User: The target is a nuclear transport factor 2 family protein from Pseudomonadota, and the binder is a nanobody of 120 residues. Here are the starting sequences, each numbered sequentially from its first residue.
Target: MDVTLDSIERETEAILAVERRRQHALIAVDLGALDALFAEDLVHVHSTGRVHDKTALLRHIERKRGFIAIERGALTIRIEGAFAVMTGPMRSLMREADGSTAWMPSFVTQVLRRDAHGWRFISFQLTVDREA
Starting nanobody: QVQLQESGGGLVQPGGSLRLSCAASGSKFSLLNFGWYRQAPGKQREQVATINALGSINYADSVKGRFTISRDNAKNTVYLQMNSLKPEDTAVYYCNADYVNAYRARSESWGQGTQVTVSS

Modelled complex:
Amino acid sequence: MDVTLDSIERETEAILAVERRRQHALIAVDLGALDALFAEDLVHVHSTGRVHDKTALLRHIERKRGFIAIERGALTIRIEGAFAVMTGPMRSLMREADGSTAWMPSFVTQVLRRDAHGWRFISFQLTVDREA
Amino acid sequence: QVQLQESGGGLVQPGGSLRLSCAASGSKFSLLNFGWYRQAPGKQREQVATINALGSINYADSVKGRFTISRDNAKNTVYLQMNSLKPEDTAVYYCNADYVNAYRARSESWGQGTQVTVSS
């Protein structure tokens, strides 16, 4: 990883773009876009503590089709070599099976890895913000 | 270090409109979170509206529906459109920016402020 200021800014911009694409793809249930954004070794930890790999997560998203909207607060991004850690608030408006909707506020840690094709998610974990 | 310059303040009658501008330089605009804050004499500075680097927007309840924050990445400028102005909106309005990337030490920059006065 080139550590000059310009390369750090360029890589940060790329990570923000990948996060925007993840949000749009979740809401649209665009599994092809999600497949391209998730690394093959993805570990995804849901709010319940349930853990999915990439294949299980994509099937879960397809079945649930639950995201109506996603909002992120201020993000902190740290780049260390080929890895980046992104943290920040997230609130998701979710569709429930009974037709109701509810916002779920959380704080999220995401890890990305850069390869020749760009940044991809390798880890996602959240904690529900019960004090929001 | 980000430099911020506000403009667009002035004297306006109740019910009128103003558009504030905040020009940013010295850092990559697309990596900045922005906010408008205001401070009336004798009061604490309060958040009015924010727009982050991902485009997510928040408003204070007191301005929701009347004020609109936006950003123009091509012009490196953040705007606050203020409609249906009330005397209680009288304050110095400040632009604030915060850099997204934690590689640099987190730093917050403020503009010098622009006066908005709503008076008959």
How does the starting design sit on the target?

Advisor: All three of the nanobody's CDR loops touch a surface made from target helices and neighboring strands and loops. Everything discussed here, structures and outcomes alike, is computed, not measured. In CDR1, binder Lys28 forms a salt bridge with target Glu13, Ser30 hydrogen-bonds to the same glutamate, and Leu31 lies against target Glu9, Thr12 and Glu13. In CDR2, binder Asn52 and Ser56 hydrogen-bond to target backbone around Arg72 and Gly73, while Leu54 sits among target Leu16, Glu19, Arg72 and Leu75. In CDR3, binder Val100 meets target Ile77, Asn101 hydrogen-bonds to target Thr12, Ala102 pairs with Ile77 backbone to backbone, and Tyr103 rests on target Ile8. This design is the first incumbent.

User: Take CDR2 first. What does the mutation Leu54 to Val do?

Advisor: It is predicted to be deleterious, so the incumbent stays. Leu54 touches target Leu16, Glu19, Arg72 and Leu75, but the model gives no trustworthy placement for the mutant. Valine is also apolar but shorter, so it may fill this site less well.

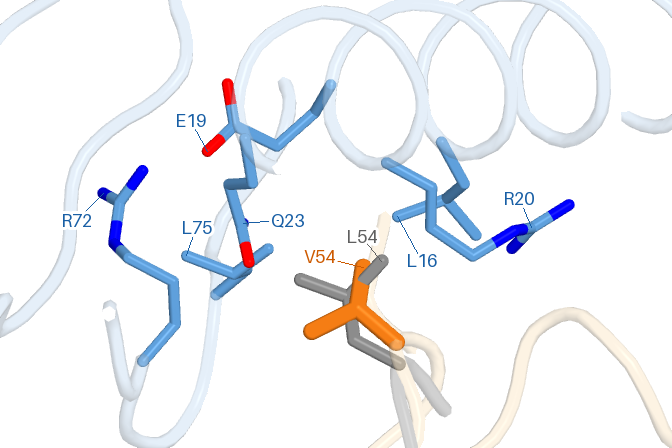
Leu54 to Val, with the old side chain in gray, the new one in orange, and target residues including Leu16, Glu19, Arg72 and Leu75 in blue. These views use one predicted model apiece and draw its polar contacts as dashes; the text goes by what most predictions agree on, which may be fewer bonds.

User: In CDR1, what about Leu31 to Arg in the same incumbent?

Advisor: Predicted binding is weaker, and the incumbent is kept. Leu31 packs against target Glu9, Thr12 and Glu13. With arginine there, the predicted pose is no longer reliable, so no new contacts can be read from it. The two glutamates might seem to invite a positive charge, but the site apparently does not accommodate this long, charged side chain.

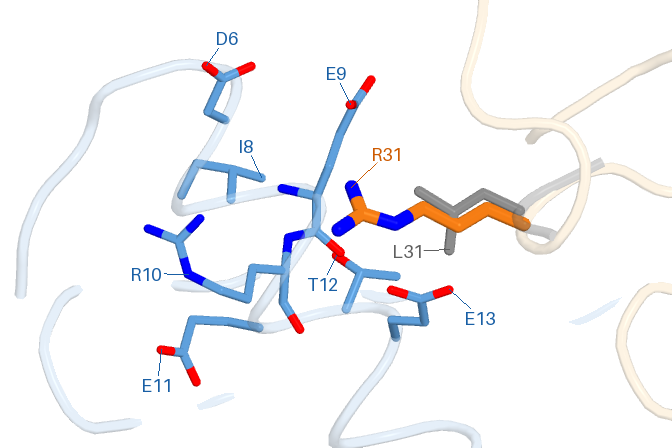
Leu31 to Arg, with the mutant laid onto the earlier design's pose, near target Glu9, Thr12 and Glu13.

User: Now CDR3: Val100 to Tyr?

Advisor: This mutation is predicted to be deleterious, leaving the incumbent unchanged. Val100 makes a small apolar contact with target Ile77, and the tyrosine mutant has no dependable pose. Tyrosine is much bulkier than valine, so lack of room is a plausible cause.

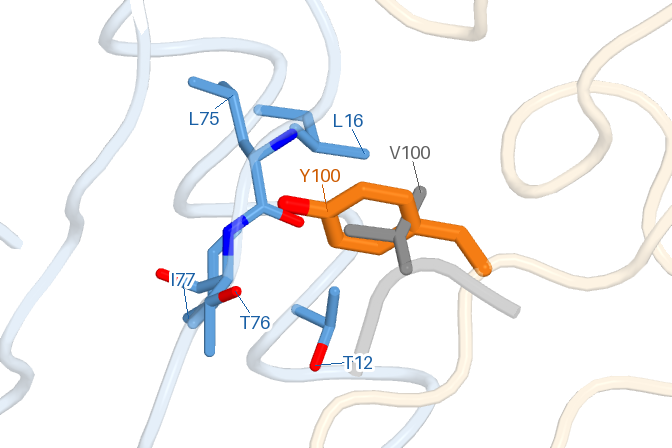
Val100 to Tyr, shown with target Thr12, Leu16, Leu75, Thr76 and Ile77.

User: Asn33 is another CDR1 residue. What happens when it becomes Ser?

Advisor: The change is predicted to be neutral, and the incumbent stays in place. Neither the asparagine nor the serine holds a steady contact with the target, which fits the flat result. Elsewhere, binder Tyr103 picks up packing on target Ile79, without a clear gain in predicted binding.

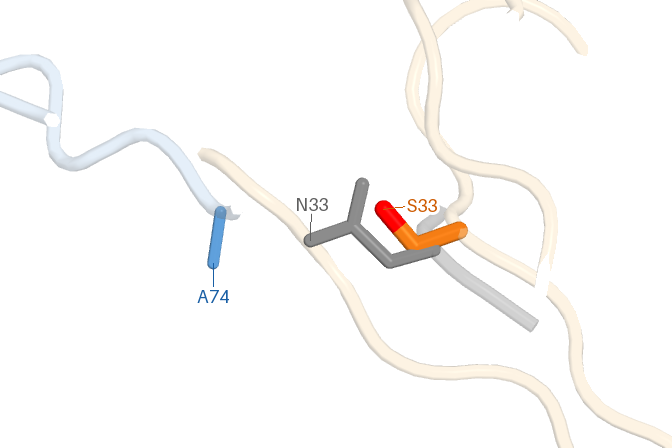
Asn33 to Ser, with target Ala74 drawn nearby.

User: And Arg106 to Tyr, toward the end of CDR3?

Advisor: Predicted binding is about the same, so the incumbent is retained. Arg106 only grazes target Ala74, and the tyrosine has no steady contact at all. With so little interaction to lose, a neutral result is unsurprising.

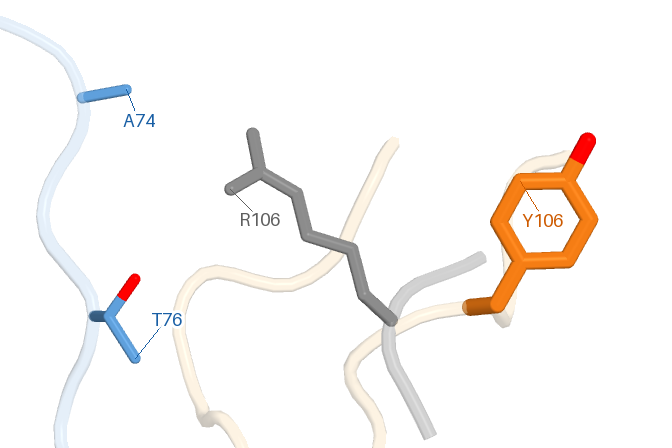
Arg106 to Tyr, alongside target Ala74 and Thr76.

User: Back to position 31, this time with a subtler swap: Leu31 to Ile.

Advisor: This mutant is predicted to be beneficial and becomes the new incumbent. Ile31 keeps the leucine's contacts with target Glu9, Thr12 and Glu13 and adds target Leu16. Binder Ser27 also gains a hydrogen bond to target Glu9. Isoleucine is as apolar as leucine but differently branched, and that shape may suit the site better.

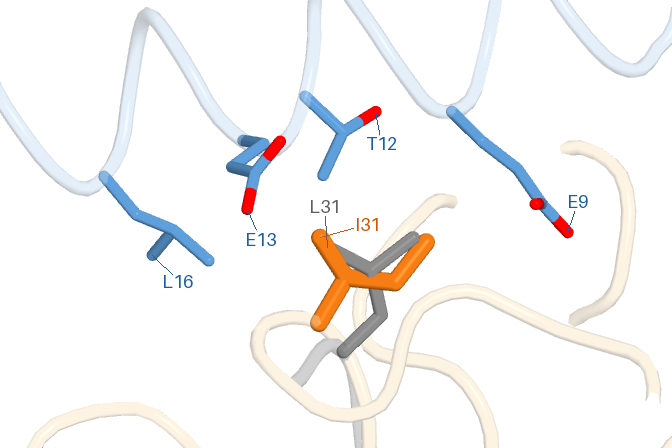
Leu31 to Ile, facing target Glu9, Thr12, Glu13 and Leu16.

User: With Ile31 in place, what does Ser30 to Asn do next door?

Advisor: It is predicted to be deleterious, and the Ile31 design remains the incumbent. Asn30 preserves both the hydrogen bond and the packing that Ser30 has with target Glu13, so the local contacts do not explain the result. The visible losses are in CDR3: Ala102 leaves target Arg78, Tyr103 loses a hydrogen bond to the backbone of Ile79, and Arg104 leaves target Leu5.

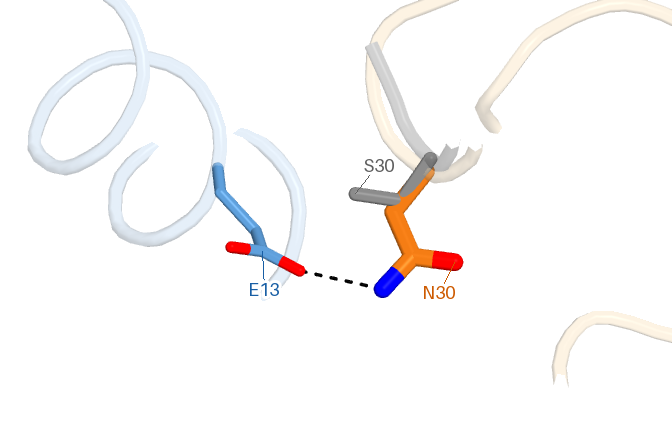
Ser30 to Asn, beside target Glu13.

User: What if Ile31 itself becomes Asn?

Advisor: Predicted binding is far weaker, so Ile31 stays. The isoleucine's contacts with target Glu9, Thr12, Glu13 and Leu16 give way to a model without a credible pose. Asparagine is polar, and probably a poor replacement for an apolar side chain that reaches Leu16.

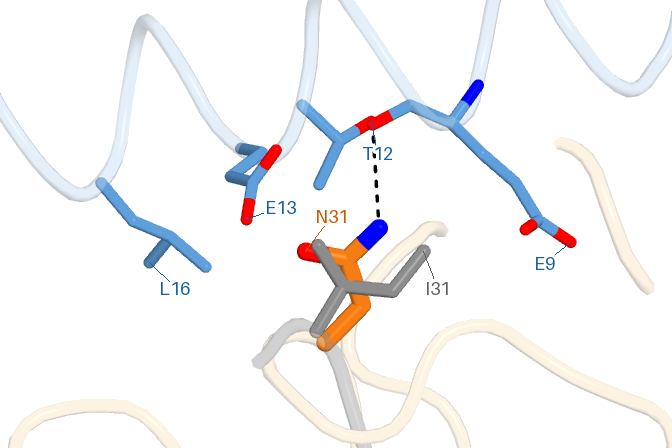
Ile31 to Asn, with target Glu9, Thr12, Glu13 and Leu16.

User: Ser27 now hydrogen-bonds to the target. How does Ser27 to His fare?

Advisor: The mutant is predicted to be deleterious, and the incumbent holds. Ser27's hydrogen bond to target Glu9 disappears, leaving the histidine with only marginal contact with target Leu5 and Glu9. Binder Ser30 also stops packing on target Glu13. The larger ring may disturb this part of CDR1.

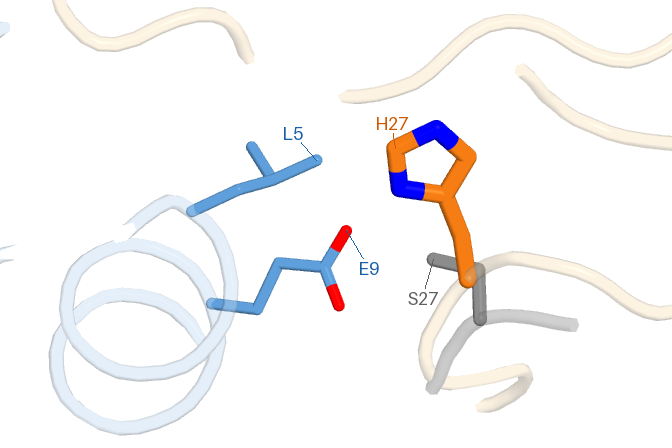
Ser27 to His, next to target Leu5 and Glu9.

User: In CDR3, what does trimming Arg104 to Ala do?

Advisor: Predicted binding is weaker, and Arg104 is kept. The arginine packs on target Leu5, whereas alanine has no steady contact, likely because it is too short. Ala102 also loses its packing on target Arg78, and Tyr103 its hydrogen bond to the backbone of Ile79, so the loss is not confined to one residue.

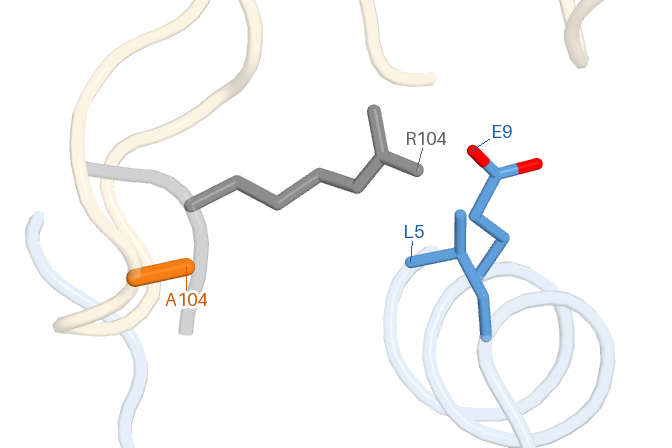
Arg104 to Ala, with target Leu5 and Glu9.

User: Asn52 in CDR2 hydrogen-bonds to target backbone. What about Asn52 to Tyr?

Advisor: It is predicted to be strongly beneficial, and the mutant becomes the incumbent, carrying Ile31 and Tyr52. The hydrogen bonds to the backbone of target Arg72 and Gly73 are gone; Tyr52 packs on target Gly73 and Ala74 instead. A broad aromatic ring seems to suit these small residues, enough to outweigh the lost hydrogen bonds and the loss of Arg104's contact with target Leu5.

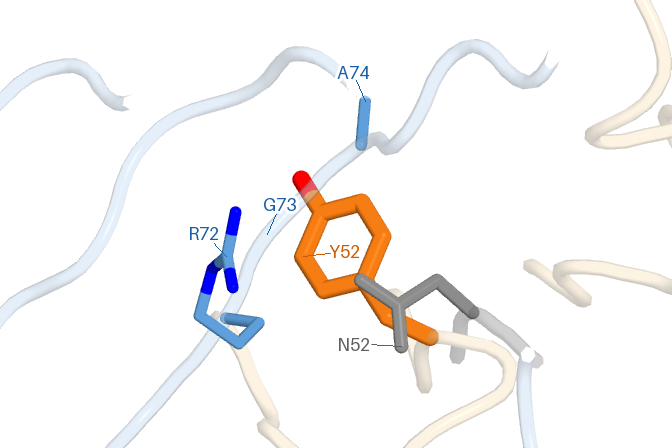
Asn52 to Tyr, over target Arg72, Gly73 and Ala74.

User: On that design, how does Lys28 to Arg do, one positive charge for another?

Advisor: The mutation is predicted to be beneficial, so Arg28 joins Ile31 and Tyr52 in the new incumbent. Lys28 has a salt bridge with target Glu13 and packs on Glu9, Arg10 and Glu13. Arg28 bridges both Asp6 and Glu13, still packs on Glu9 and Arg10, and its backbone hydrogen-bonds to Glu9. The second acidic partner probably helps, despite the like charge of target Arg10 close by. Binder Val100 also regains packing on target Ile77.

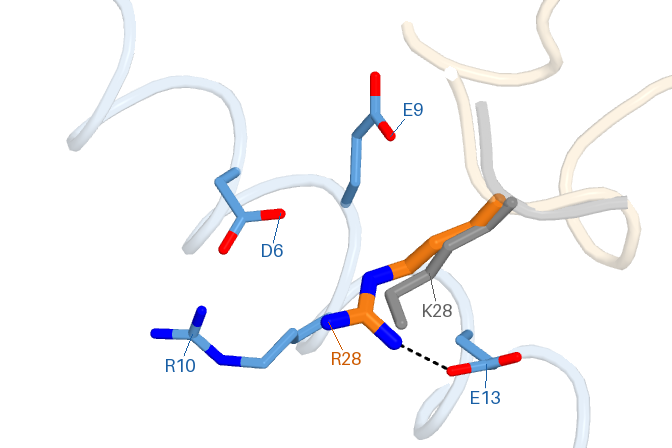
Lys28 to Arg, among target Asp6, Glu9, Arg10 and Glu13.

User: Does Ser27 accept an apolar residue, as in Ser27 to Val?

Advisor: This change is predicted to be deleterious, and the incumbent is unchanged. Both side chains merely brush target Glu9, so position 27 itself offers little explanation. What changes is CDR3, where Val100 loses its packing on target Ile77 and Asn101 its packing on target Thr12. Why that follows is not clear from the contacts.

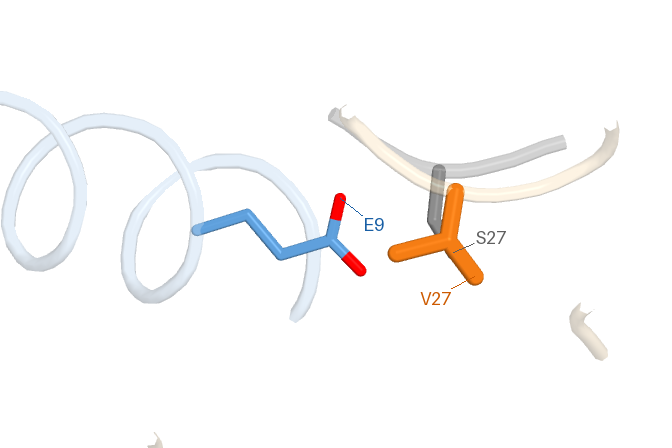
Ser27 to Val, near target Glu9.

User: And Tyr103 to Arg in CDR3?

Advisor: Predicted binding is essentially unchanged, and the incumbent stays. Tyr103 packs on target Ile8, while Arg103 only skims it. The neutral result suggests that this aromatic contact contributes little on its own.

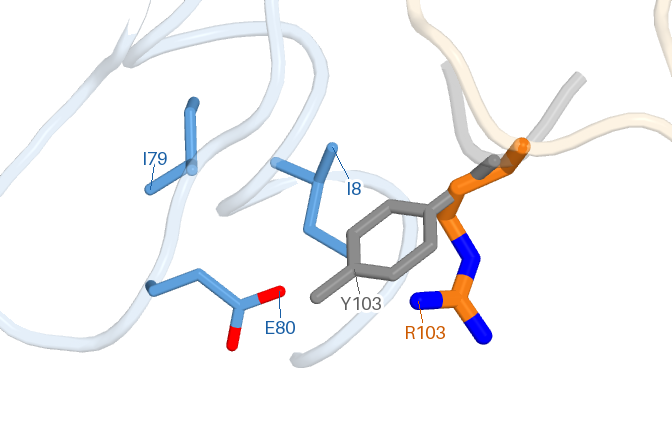
Tyr103 to Arg, with target Ile8, Ile79 and Glu80.

User: What does a negative charge do at CDR2 position 56, with Ser56 to Asp?

Advisor: It is predicted to be neutral, so Ser56 remains. Asp56 keeps the hydrogen bond to the backbone of target Arg72 and adds packing on target Glu71. Placing one acid beside another may cancel any value in the extra contact.

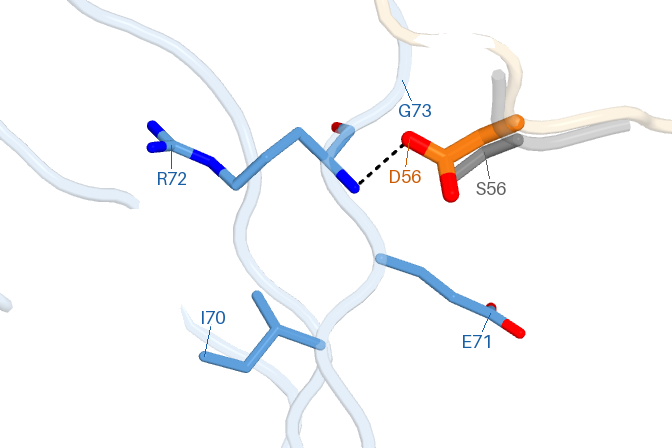
Ser56 to Asp, beside target Ile70, Glu71, Arg72 and Gly73.

User: Same kind of residue, different place: Tyr52 to Asp?

Advisor: Predicted binding is far weaker, and Tyr52 is retained. The aspartate still touches target Gly73 but loses Ala74. It is small and charged where the tyrosine offers a broad aromatic surface, which likely accounts for much of the drop.

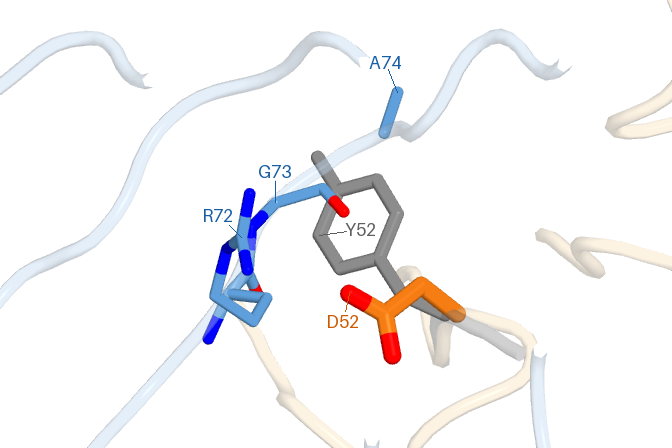
Tyr52 to Asp, at target Arg72, Gly73 and Ala74.

User: Could Val100 take a modest enlargement, to Leu?

Advisor: The mutant is predicted to be deleterious, leaving the incumbent as it is. Leu100 keeps the backbone pairing with target Ile77 but swaps its packing there for contacts with target Leu16 and Leu75. Binder Asn101 shifts too, from packing on target Thr12 to packing on Ile8. The extra bulk may push the loop out of a better arrangement.

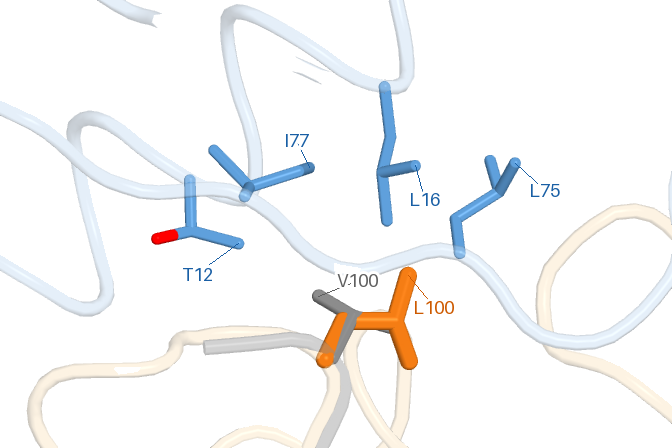
Val100 to Leu, with target Thr12, Leu16, Leu75 and Ile77.

User: Finally, Ala102 to Trp, a very large step up in size?

Advisor: It is predicted to be neutral, and the incumbent stands. Trp102 keeps the backbone pairing with target Ile77 and the packing on Arg78, and adds target Thr76. That extra contact brings no clear predicted gain.

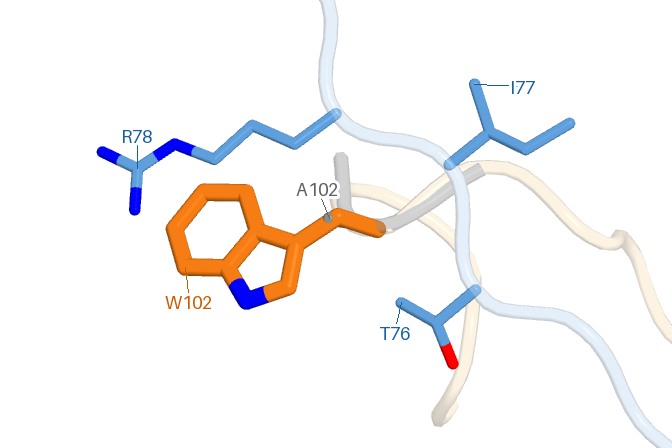
Ala102 to Trp, by target Thr76, Ile77 and Arg78.

User: Which design is the overall best, then?

Advisor: It is the incumbent with Arg28, Ile31 and Tyr52, whose predicted binding is far stronger than that of the starting design.
Final nanobody: QVQLQESGGGLVQPGGSLRLSCAASGSRFSILNFGWYRQAPGKQREQVATIYALGSINYADSVKGRFTISRDNAKNTVYLQMNSLKPEDTAVYYCNADYVNAYRARSESWGQGTQVTVSS
Its modelled interface is confident, and it includes a salt bridge between binder Arg104 and target Glu9.

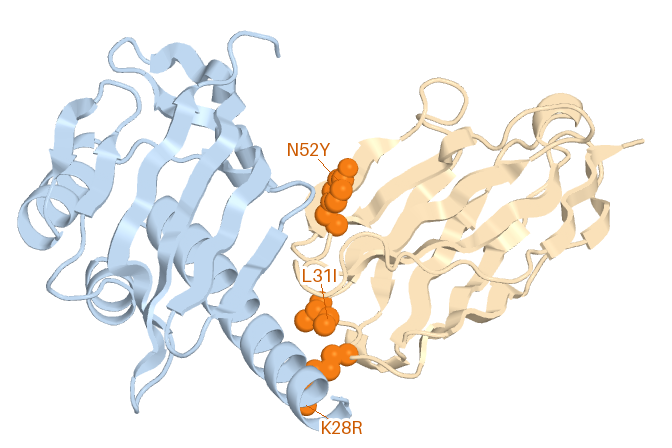
The whole final complex, with the target in pale blue, the nanobody in pale orange, and the changed residues Arg28, Ile31 and Tyr52 as orange spheres.

User: What does this target want from a binder?

Advisor: The predictions favor an arginine at binder position 28, facing target Asp6 and Glu13, and a branched apolar side chain at 31, where isoleucine beats leucine and both arginine and asparagine do badly. At 52 they favor a broad aromatic over target Gly73 and Ala74; asparagine is weaker there, and aspartate much weaker. Leucine suits 54 better than the shorter valine, and valine suits 100 better than leucine or tyrosine.

Serine is preferred at 27 and 30 over the replacements tried, though the contacts only partly explain why. Arginine at 104 is favored over alanine. Positions 33, 56, 102, 103 and 106 tolerate the single changes tested, so they look like less promising places to seek gains.

The things to avoid are polar or charged side chains at 31, a small acid at 52, and added bulk at 100. New contacts are not enough by themselves, since several mutants gain them without any predicted improvement.